The target is a winged helix-turn-helix domain-containing protein from Moraxella.

Target sequence: MNNKQSNQITHADAVMAELAKGRHISYREMIIELGINHPKDIILKLRKAGQPIERYRVNHANGKHHYNFYLA

Starting minibinder sequence: SLRRVARNARETSEEVARLLAEGRPLDEVKEYIDEVFDTYEDQIDALAGSNSPRDTRRVRRQARRYRRIAERDYRRTRRAQQ

Predicted structure:
């Protein structure tokens, strides 16, 4: 089955495993390292399930930024 | 793979449309668009050395098209709220 929707629970487990280790993870890292195609949906799902996931902004010299997520 | 990146870019544009329809904060959606599509560009660059130039150009064009769709949806929603 190639349906991306059917993989969200497995992806949520993978993200949660990284967060539980104390890792701060970005959307970029979820995509590249974990192969997750809907990382914002995963964060929203974990928060809805009651996980205390927080974020902070990382600013880049070129004016861009990204967010890192961690367990509070 | 390049095919996976193109599929993911399409699905991201669909996700952006859903996030906007759900009323997610506009700044958060714009930041998401920027971060994820920049990641797809980096993935395509990393894969270029192991794929044909034709396939690389095709996937890059596809990903950029989906980025424009997501950005258009964002701008349309922002204008409707002004």
């Amino acid at each position: 089955m190639n349906n991306k929707q059917s993989n969200q629970i497995t992806h949520a487990d993978a993200v949660m495993a990284e967060l539980a280790k104390g890792r701060h993870i970005s959307y970029r890292e979820m995509i590249i390292e974990l192969g997750i195609n809907h990382p914002k949906d995963i964060i929203l799902k974990l928060r809805k399930a009651g996980q205390p996931i927080e974020r902070y902004r990382v600013n880049h010299a070129n004016g861009k930024h990204h967010y890192n997520f961690y367990l509070a | 793979s390049l095919r996976r990146v193109a599929r993911n870019a399409r699905e991201t544009s669909e996700e952006v449309a859903r996030l906007l329809a759900e009323g997610r904060p506009l700044d958060e959606v714009k930041e998401y668009i920027d971060e994820v599509f920049d990641t797809y560009e980096d993935q395509i660059d990393a894969l270029a050395g192991s794929n044909s130039p034709r396939d690389t150009r095709r996937v890059r064009r596809q990903a950029r098209r989906y980025r424009r769709i997501a950005e258009r949806d964002y701008r349309r929603t922002r204008r409707a709220q002004q």

All structures and binding effects described here are computed predictions, not measurements.

## Mutant 1: position 70

Histidine in place of the binder's Ala70 is expected to help greatly. Neither side chain, on helix 3, keeps in contact with the target. On helix 1, Glu11 and Thr12 gain contacts with target Asn37, and Glu15 trades a hydrogen bond to target His38 for one to the Lys40 backbone. Any benefit is presumably indirect. This mutant becomes the parent, the design on which further edits are made.

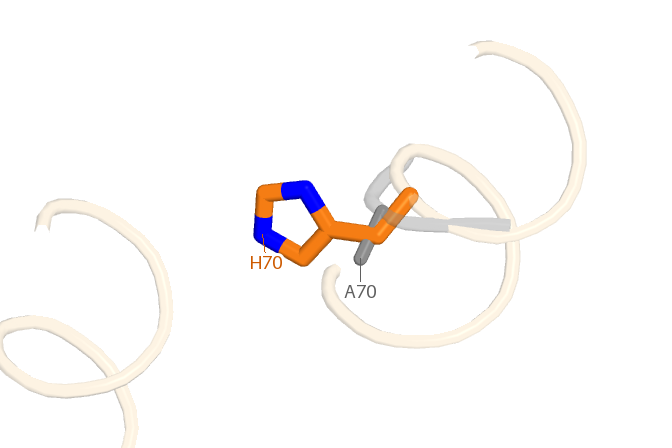
Histidine (orange) in place of Ala70 (gray), with no target residue (blue in close-ups) near enough to draw. Throughout, dashed lines are the polar contacts of just the one model drawn; the text counts only contacts that most of the models share.

## Mutant 2: position 39

Leucine in place of Thr39 comes out far behind in the prediction. The threonine, on helix 2, rests against target Arg28, Ile31 and Ile32. Leucine looks suited to such a patch, yet the mutant cannot be placed reliably on the target, so contacts offer no explanation. The parent stands.

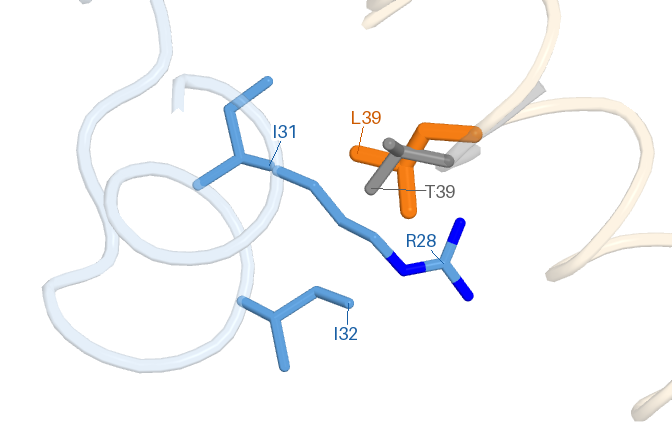
Leucine in place of Thr39, with target Arg28, Ile31 and Ile32.

## Mutant 3: position 40

Phenylalanine in place of Tyr40 is expected to hurt badly. The tyrosine, on helix 2, touches target Ile31. Only a hydroxyl is removed, but the modelled complex becomes too uncertain to show why that matters. Tyr40 stays.

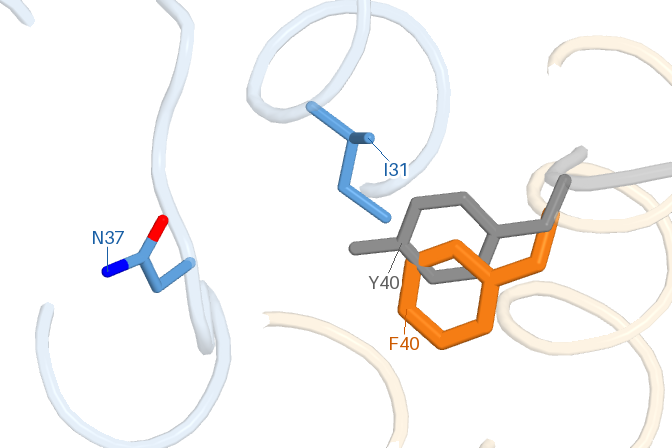
Phenylalanine in place of Tyr40, with target Ile31 and Asn37.

## Mutant 4: position 35

With aspartate in place of Glu35, the prediction falls far behind the parent. Glu35 reaches from helix 2 to target Tyr27 and His66. Aspartate keeps the charge on a shorter side chain, but no dependable binding arrangement emerges, and this parent keeps its glutamate.

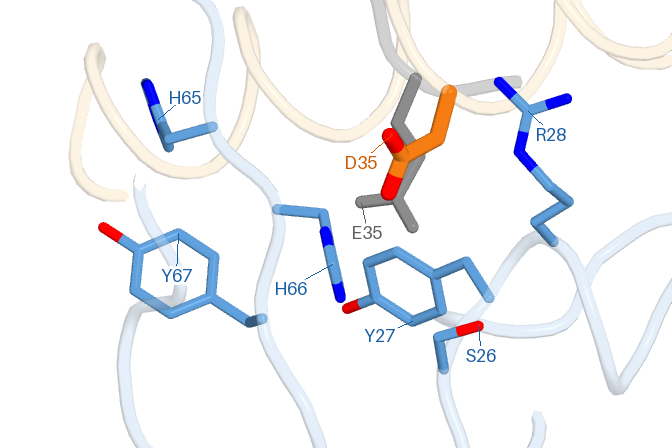
Aspartate in place of Glu35, near target Tyr27, His66 and Tyr67.

## Mutant 5: position 35

Leucine in place of Glu35 is also expected to hurt greatly. A hydrophobic side chain might in principle lie against the rings of target Tyr27 and His66, but the binder's position is left unresolved, as is the cause of the loss. The edit is dropped.

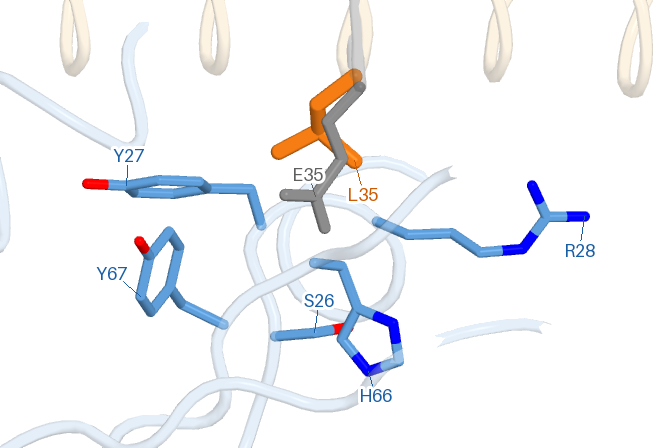
Leucine in place of Glu35, overlaid on the parent's pose beside target Tyr27, His66 and Tyr67.

## Mutant 6: position 32

Proline in place of Tyr32 comes out far behind in the prediction. Tyr32 nestles against target Tyr27, Pro39 and Lys40 and hydrogen-bonds to the Lys40 backbone, whereas the mutant has no trustworthy fit. Proline removes the ring and lacks a backbone NH, so it probably disturbs helix 2 as well. Tyr32 is retained.

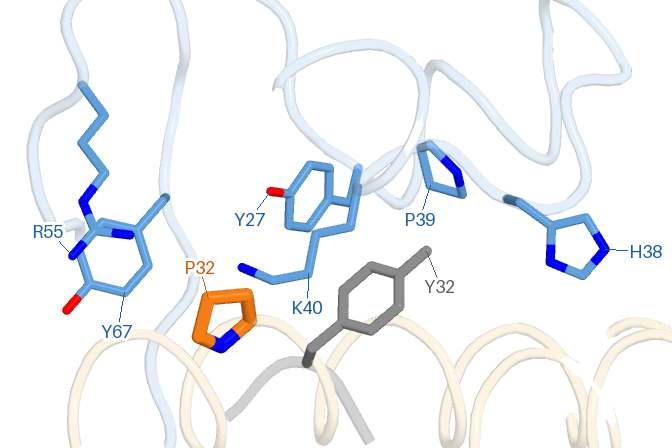
Proline in place of Tyr32, near target Tyr27, Pro39 and Lys40.

## Mutant 7: positions 8, 19, 24 and 39

This mutant has histidine in place of Asn8, tyrosine in place of Leu19, glutamate in place of Arg24 and leucine in place of Thr39. Together they are expected to help, and all pass into the new parent.

On helix 1, Leu19 touches only target Lys40, while Tyr19 also reaches Asp41 and Leu44 and hydrogen-bonds to the side chain and backbone of Asp41. The other edited positions keep their target partners: Asn37 for His8, Leu44 for Glu24 in the loop, and Arg28, Ile31 and Ile32 for Leu39. Elsewhere, the binder's Glu11 shifts from target Asn37 to His38, and its Asp27 gains a salt bridge to target Arg55.

Tyr19 is a plausible contributor, but no edit can be credited separately. Leu39, so costly alone in the prediction, is accommodated in this company.

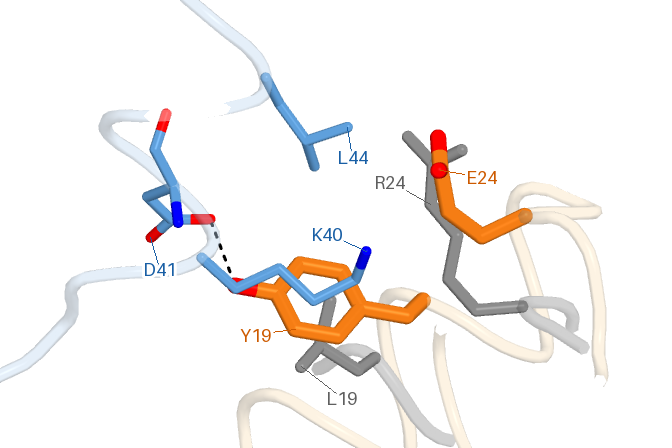
Tyrosine in place of Leu19 and glutamate in place of Arg24, with target Lys40, Asp41 and Leu44.

## Mutant 8: position 77

Glutamate in place of Thr77 leaves the prediction about level. This helix 3 position has no lasting contact with the target before or after, and a new contact between the binder's Glu24 and target Lys40 brings no evident benefit. The parent is unchanged.

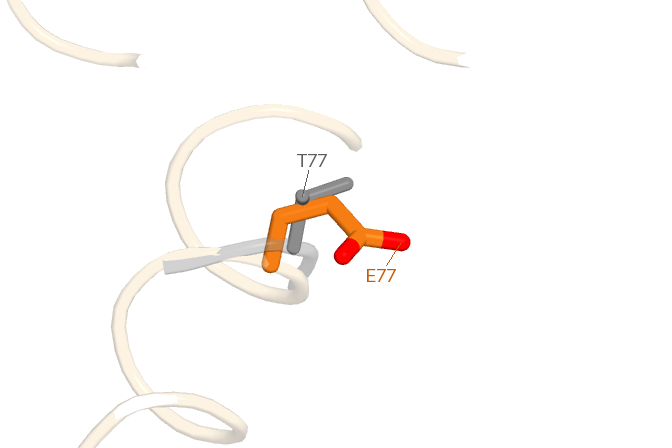
Glutamate in place of Thr77, with no target residue close enough to show.

## Mutant 9: position 32

Aspartate in place of Tyr32 is expected to hurt severely. It hydrogen-bonds to target Tyr27 and forms salt bridges with Lys40 and Arg55, but gives up Pro39. Meanwhile the binder's Asp27 and Glu28 lose their bridges to target Arg55 and Lys40, respectively. The new acid seems to compete with its neighbors while failing to replace the ring's packing, and it is discarded.

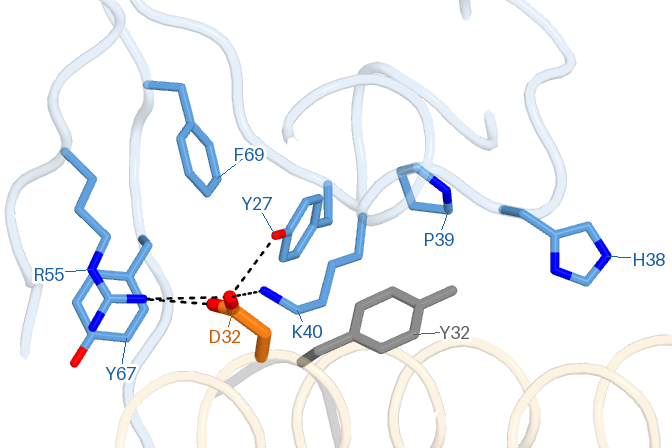
Aspartate in place of Tyr32, near target Tyr27, Pro39, Lys40 and Arg55.

## Mutant 10: position 32

The prediction puts valine in place of Tyr32 far behind the parent. Valine still touches target Tyr27 and Lys40 but falls short of Pro39. Hydrophobic character alone appears insufficient without the reach and broad face of the ring, so tyrosine stays.

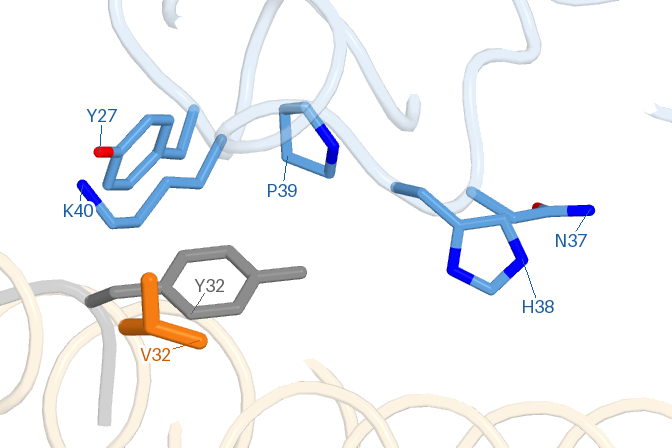
Valine in place of Tyr32, near target Tyr27, Pro39 and Lys40.

## Mutant 11: positions 8, 15, 32 and 39

The edits are tyrosine in place of His8, arginine in place of Glu15, glutamine in place of Tyr32 and glutamate in place of Leu39. The set is expected to hurt greatly, and none is kept.

Several new contacts look attractive: Tyr8 hydrogen-bonds to target Asn37, Arg15 turns a like-charge encounter with target Asp41 into a salt bridge, and Glu39 pairs with target Arg28. However, Gln32 trades packing against target Pro39 and Lys40 for a hydrogen bond to the Lys40 backbone, position 15 loses its hydrogen bond to target His38, and Glu31 parts from target Arg55. Losing Tyr32 could account for much of the drop, though the edits cannot be separated.

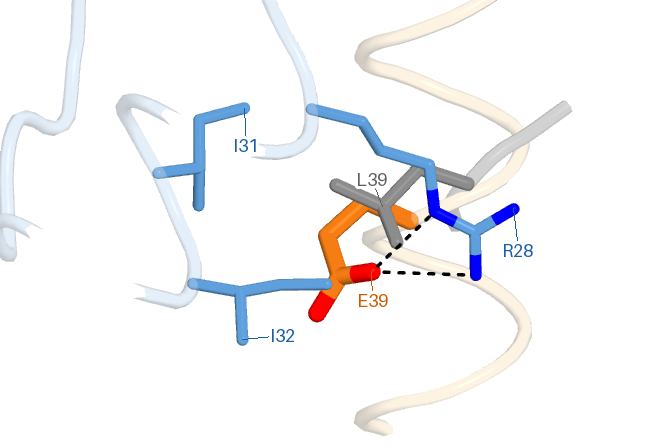
Glutamate in place of Leu39, with target Arg28, Ile31 and Ile32.

## Mutant 12: position 11

Serine in place of Glu11 is expected to make little difference. On helix 1, packing against target His38 gives way to a hydrogen bond with the same residue, apparently an even exchange. The parent keeps Glu11.

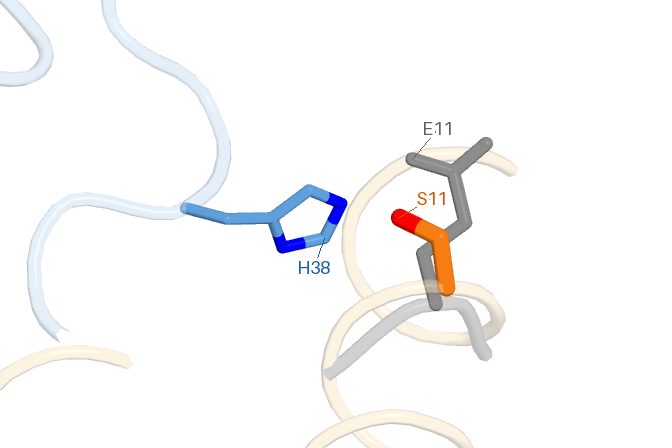
Serine in place of Glu11, with target His38.

## Mutant 13: position 39

Alanine in place of Leu39 comes out behind in the prediction. It still touches target Arg28, Ile31 and Ile32, but a methyl group probably covers them less fully in this parent. Among other shifts, the binder's Tyr19 loses packing against target Asp41, and its Glu24 against target Leu44. Leucine remains.

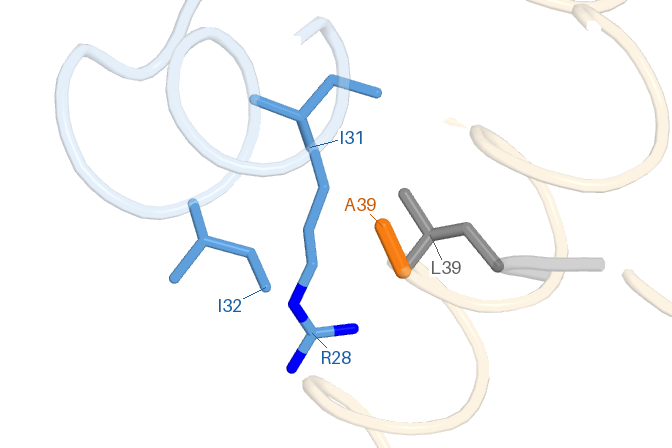
Alanine in place of Leu39, with target Arg28, Ile31 and Ile32.

## Mutant 14: position 28

Aspartate in place of Glu28 is expected to hurt. From helix 2, glutamate forms salt bridges with target Lys40, Arg47 and Arg55. Aspartate holds only Arg55, and the binder's Asp27 loses its own bridge to that arginine. Spanning this basic cluster seems to require the longer acid, which is retained.

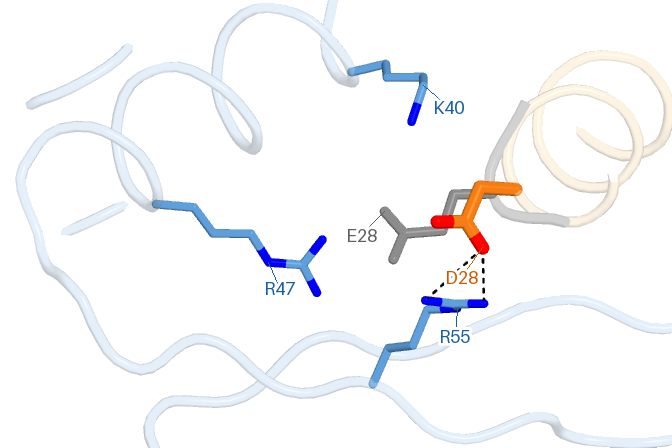
Aspartate in place of Glu28, with target Lys40, Arg47 and Arg55.

## Mutant 15: position 24

With glutamine in place of Glu24, mutant and parent come out about even in the prediction. Both side chains lean from the loop onto target Leu44, suggesting that the negative charge matters little here. The edit is not adopted.

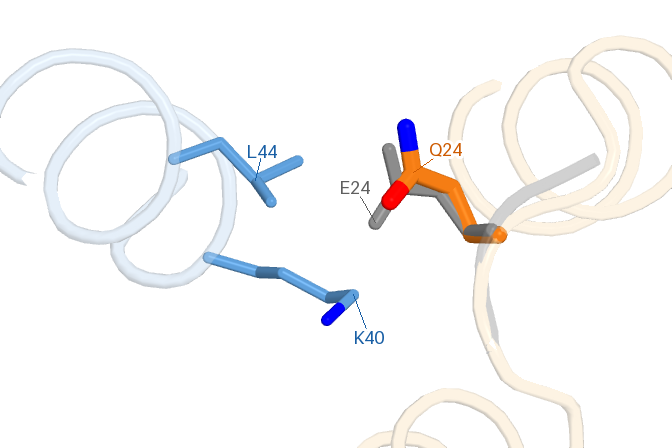
Glutamine in place of Glu24, with target Lys40 and Leu44.

## Mutant 16: position 31

Phenylalanine in place of Glu31 is expected to hurt. The glutamate, on helix 2, lies against target Arg55 and Tyr67 and forms a salt bridge with the arginine. The ring keeps Tyr67 and adds target Arg57 and His65, but leaves Arg55. The new packing apparently cannot make up for the lost charge pair, and Glu31 stays.

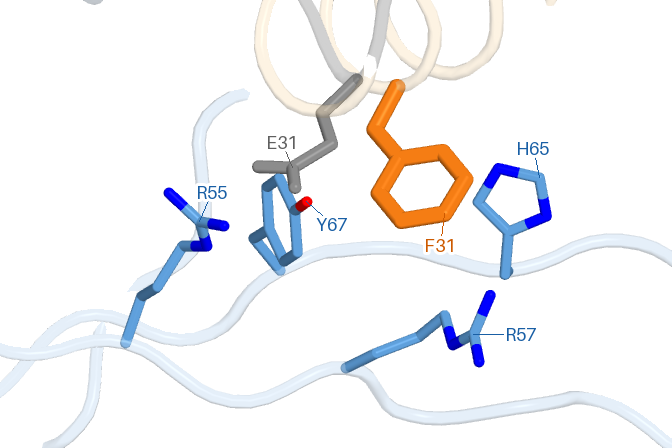
Phenylalanine in place of Glu31, with target Arg55, Arg57, His65 and Tyr67.

## Mutant 17: positions 18, 27, 31 and 38

Here the binder has asparagine in place of Arg18, glutamate in place of Asp27, aspartate in place of Glu31 and phenylalanine in place of Asp38. It comes out far behind in the prediction, and the parent stands.

Glu27 and Asp31 preserve the bridges to target Arg55, though the binder's Glu28 loses its own. Phe38 rests on target Lys64, which Asp38 only grazes. On helix 1, Asn18 gives up the arginine's bridge to target Asp41. The lost charge pairs are likely causes, but no single edit can be blamed.

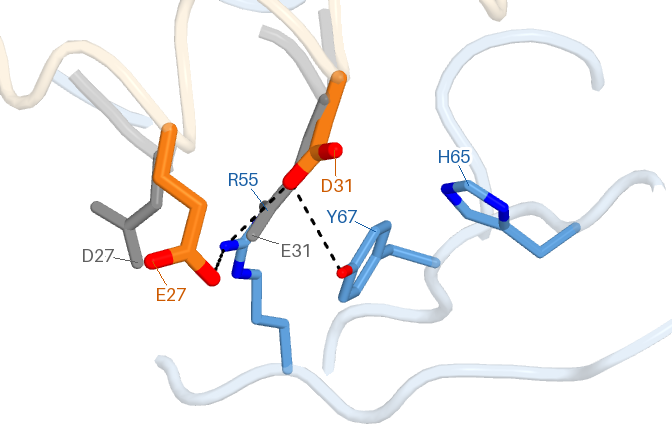
Aspartate in place of Glu31 and glutamate in place of Asp27, with target Arg55, His65 and Tyr67.

## Mutant 18: position 35

Aspartate in place of Glu35 comes out ahead in the prediction and gives the new parent. It keeps the packing against target Tyr27 and His66 and the hydrogen bond to the Tyr67 backbone, while losing one to the Arg28 backbone. These contacts do not explain the gain. The same edit falls far behind in mutant 4, so its effect appears to depend on the edits inherited from mutant 7.

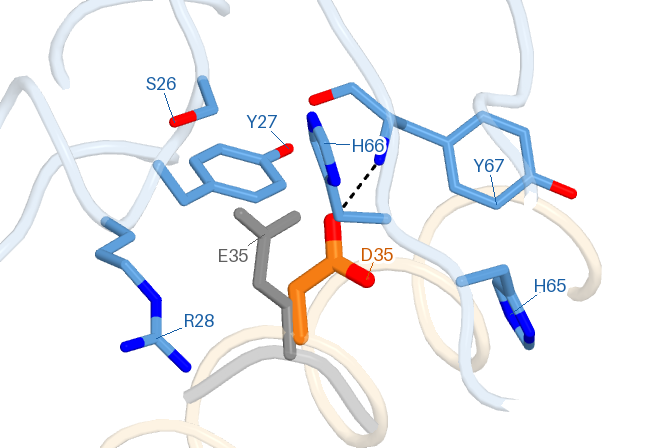
Aspartate in place of Glu35, near target Tyr27, Arg28, His66 and Tyr67.

## Mutant 19: position 31

Tyrosine in place of Glu31 is expected to hurt. It maintains packing against target Arg55 and Tyr67 but cannot form the salt bridge, and a new hydrogen bond from the binder's Asp34 to target His65 does not rescue it. As with phenylalanine, the missing charge is the likely reason. The edit is set aside.

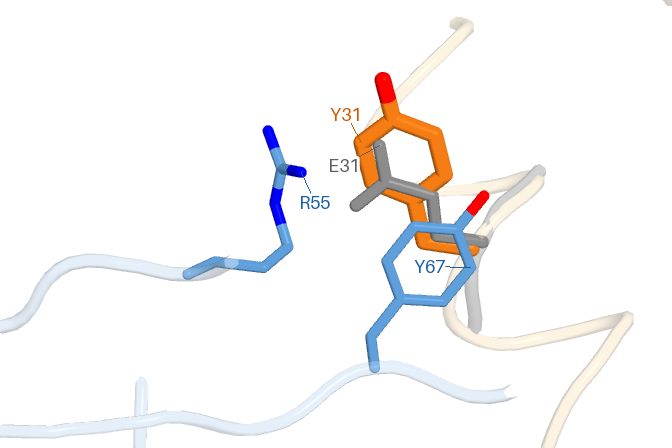
Tyrosine in place of Glu31, with target Arg55 and Tyr67.

## The resulting design

Mutant 18 is the best design overall, far ahead of the start in the prediction. It carries His8, Tyr19, Glu24, Asp35, Leu39 and His70.

Final sequence: SLRRVARHARETSEEVARYLAEGEPLDEVKEYIDDVFDLYEDQIDALAGSNSPRDTRRVRRQARRYRRIHERDYRRTRRAQQ

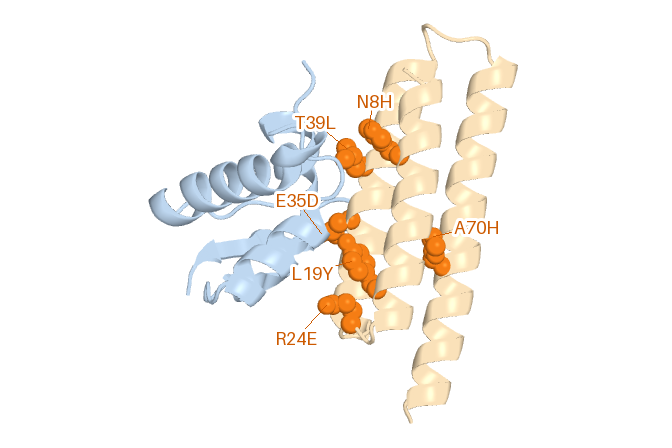
The final complex, with the target pale blue, the binder pale orange and side chains that differ from the start as orange spheres.

The predictions favor a binder whose helix 2 combines packing with well-placed acids. Position 32 prefers tyrosine against target Tyr27, Pro39 and Lys40. Position 28 prefers glutamate, long enough to span target Lys40, Arg47 and Arg55, and position 31 an acid paired with Arg55. Aspartate at 35 suits target Tyr27 and His66, and leucine at 39 suits target Arg28, Ile31 and Ile32, although both depend on the surrounding sequence.

On helix 1, the favored design meets target Asp41 with Arg18 and Tyr19, neither tested alone. Positions 11 and 24 tolerate the neutral polar replacements tried, and His70 is expected to help from outside the interface.

The predictions argue against smaller side chains or proline at 32, a shorter acid at 28, aromatic rings at 31 and alanine at 39. In the early parent they also disfavor leucine at 35 and phenylalanine at 40. New salt bridges are not expected to pay off when they come at the cost of Tyr32.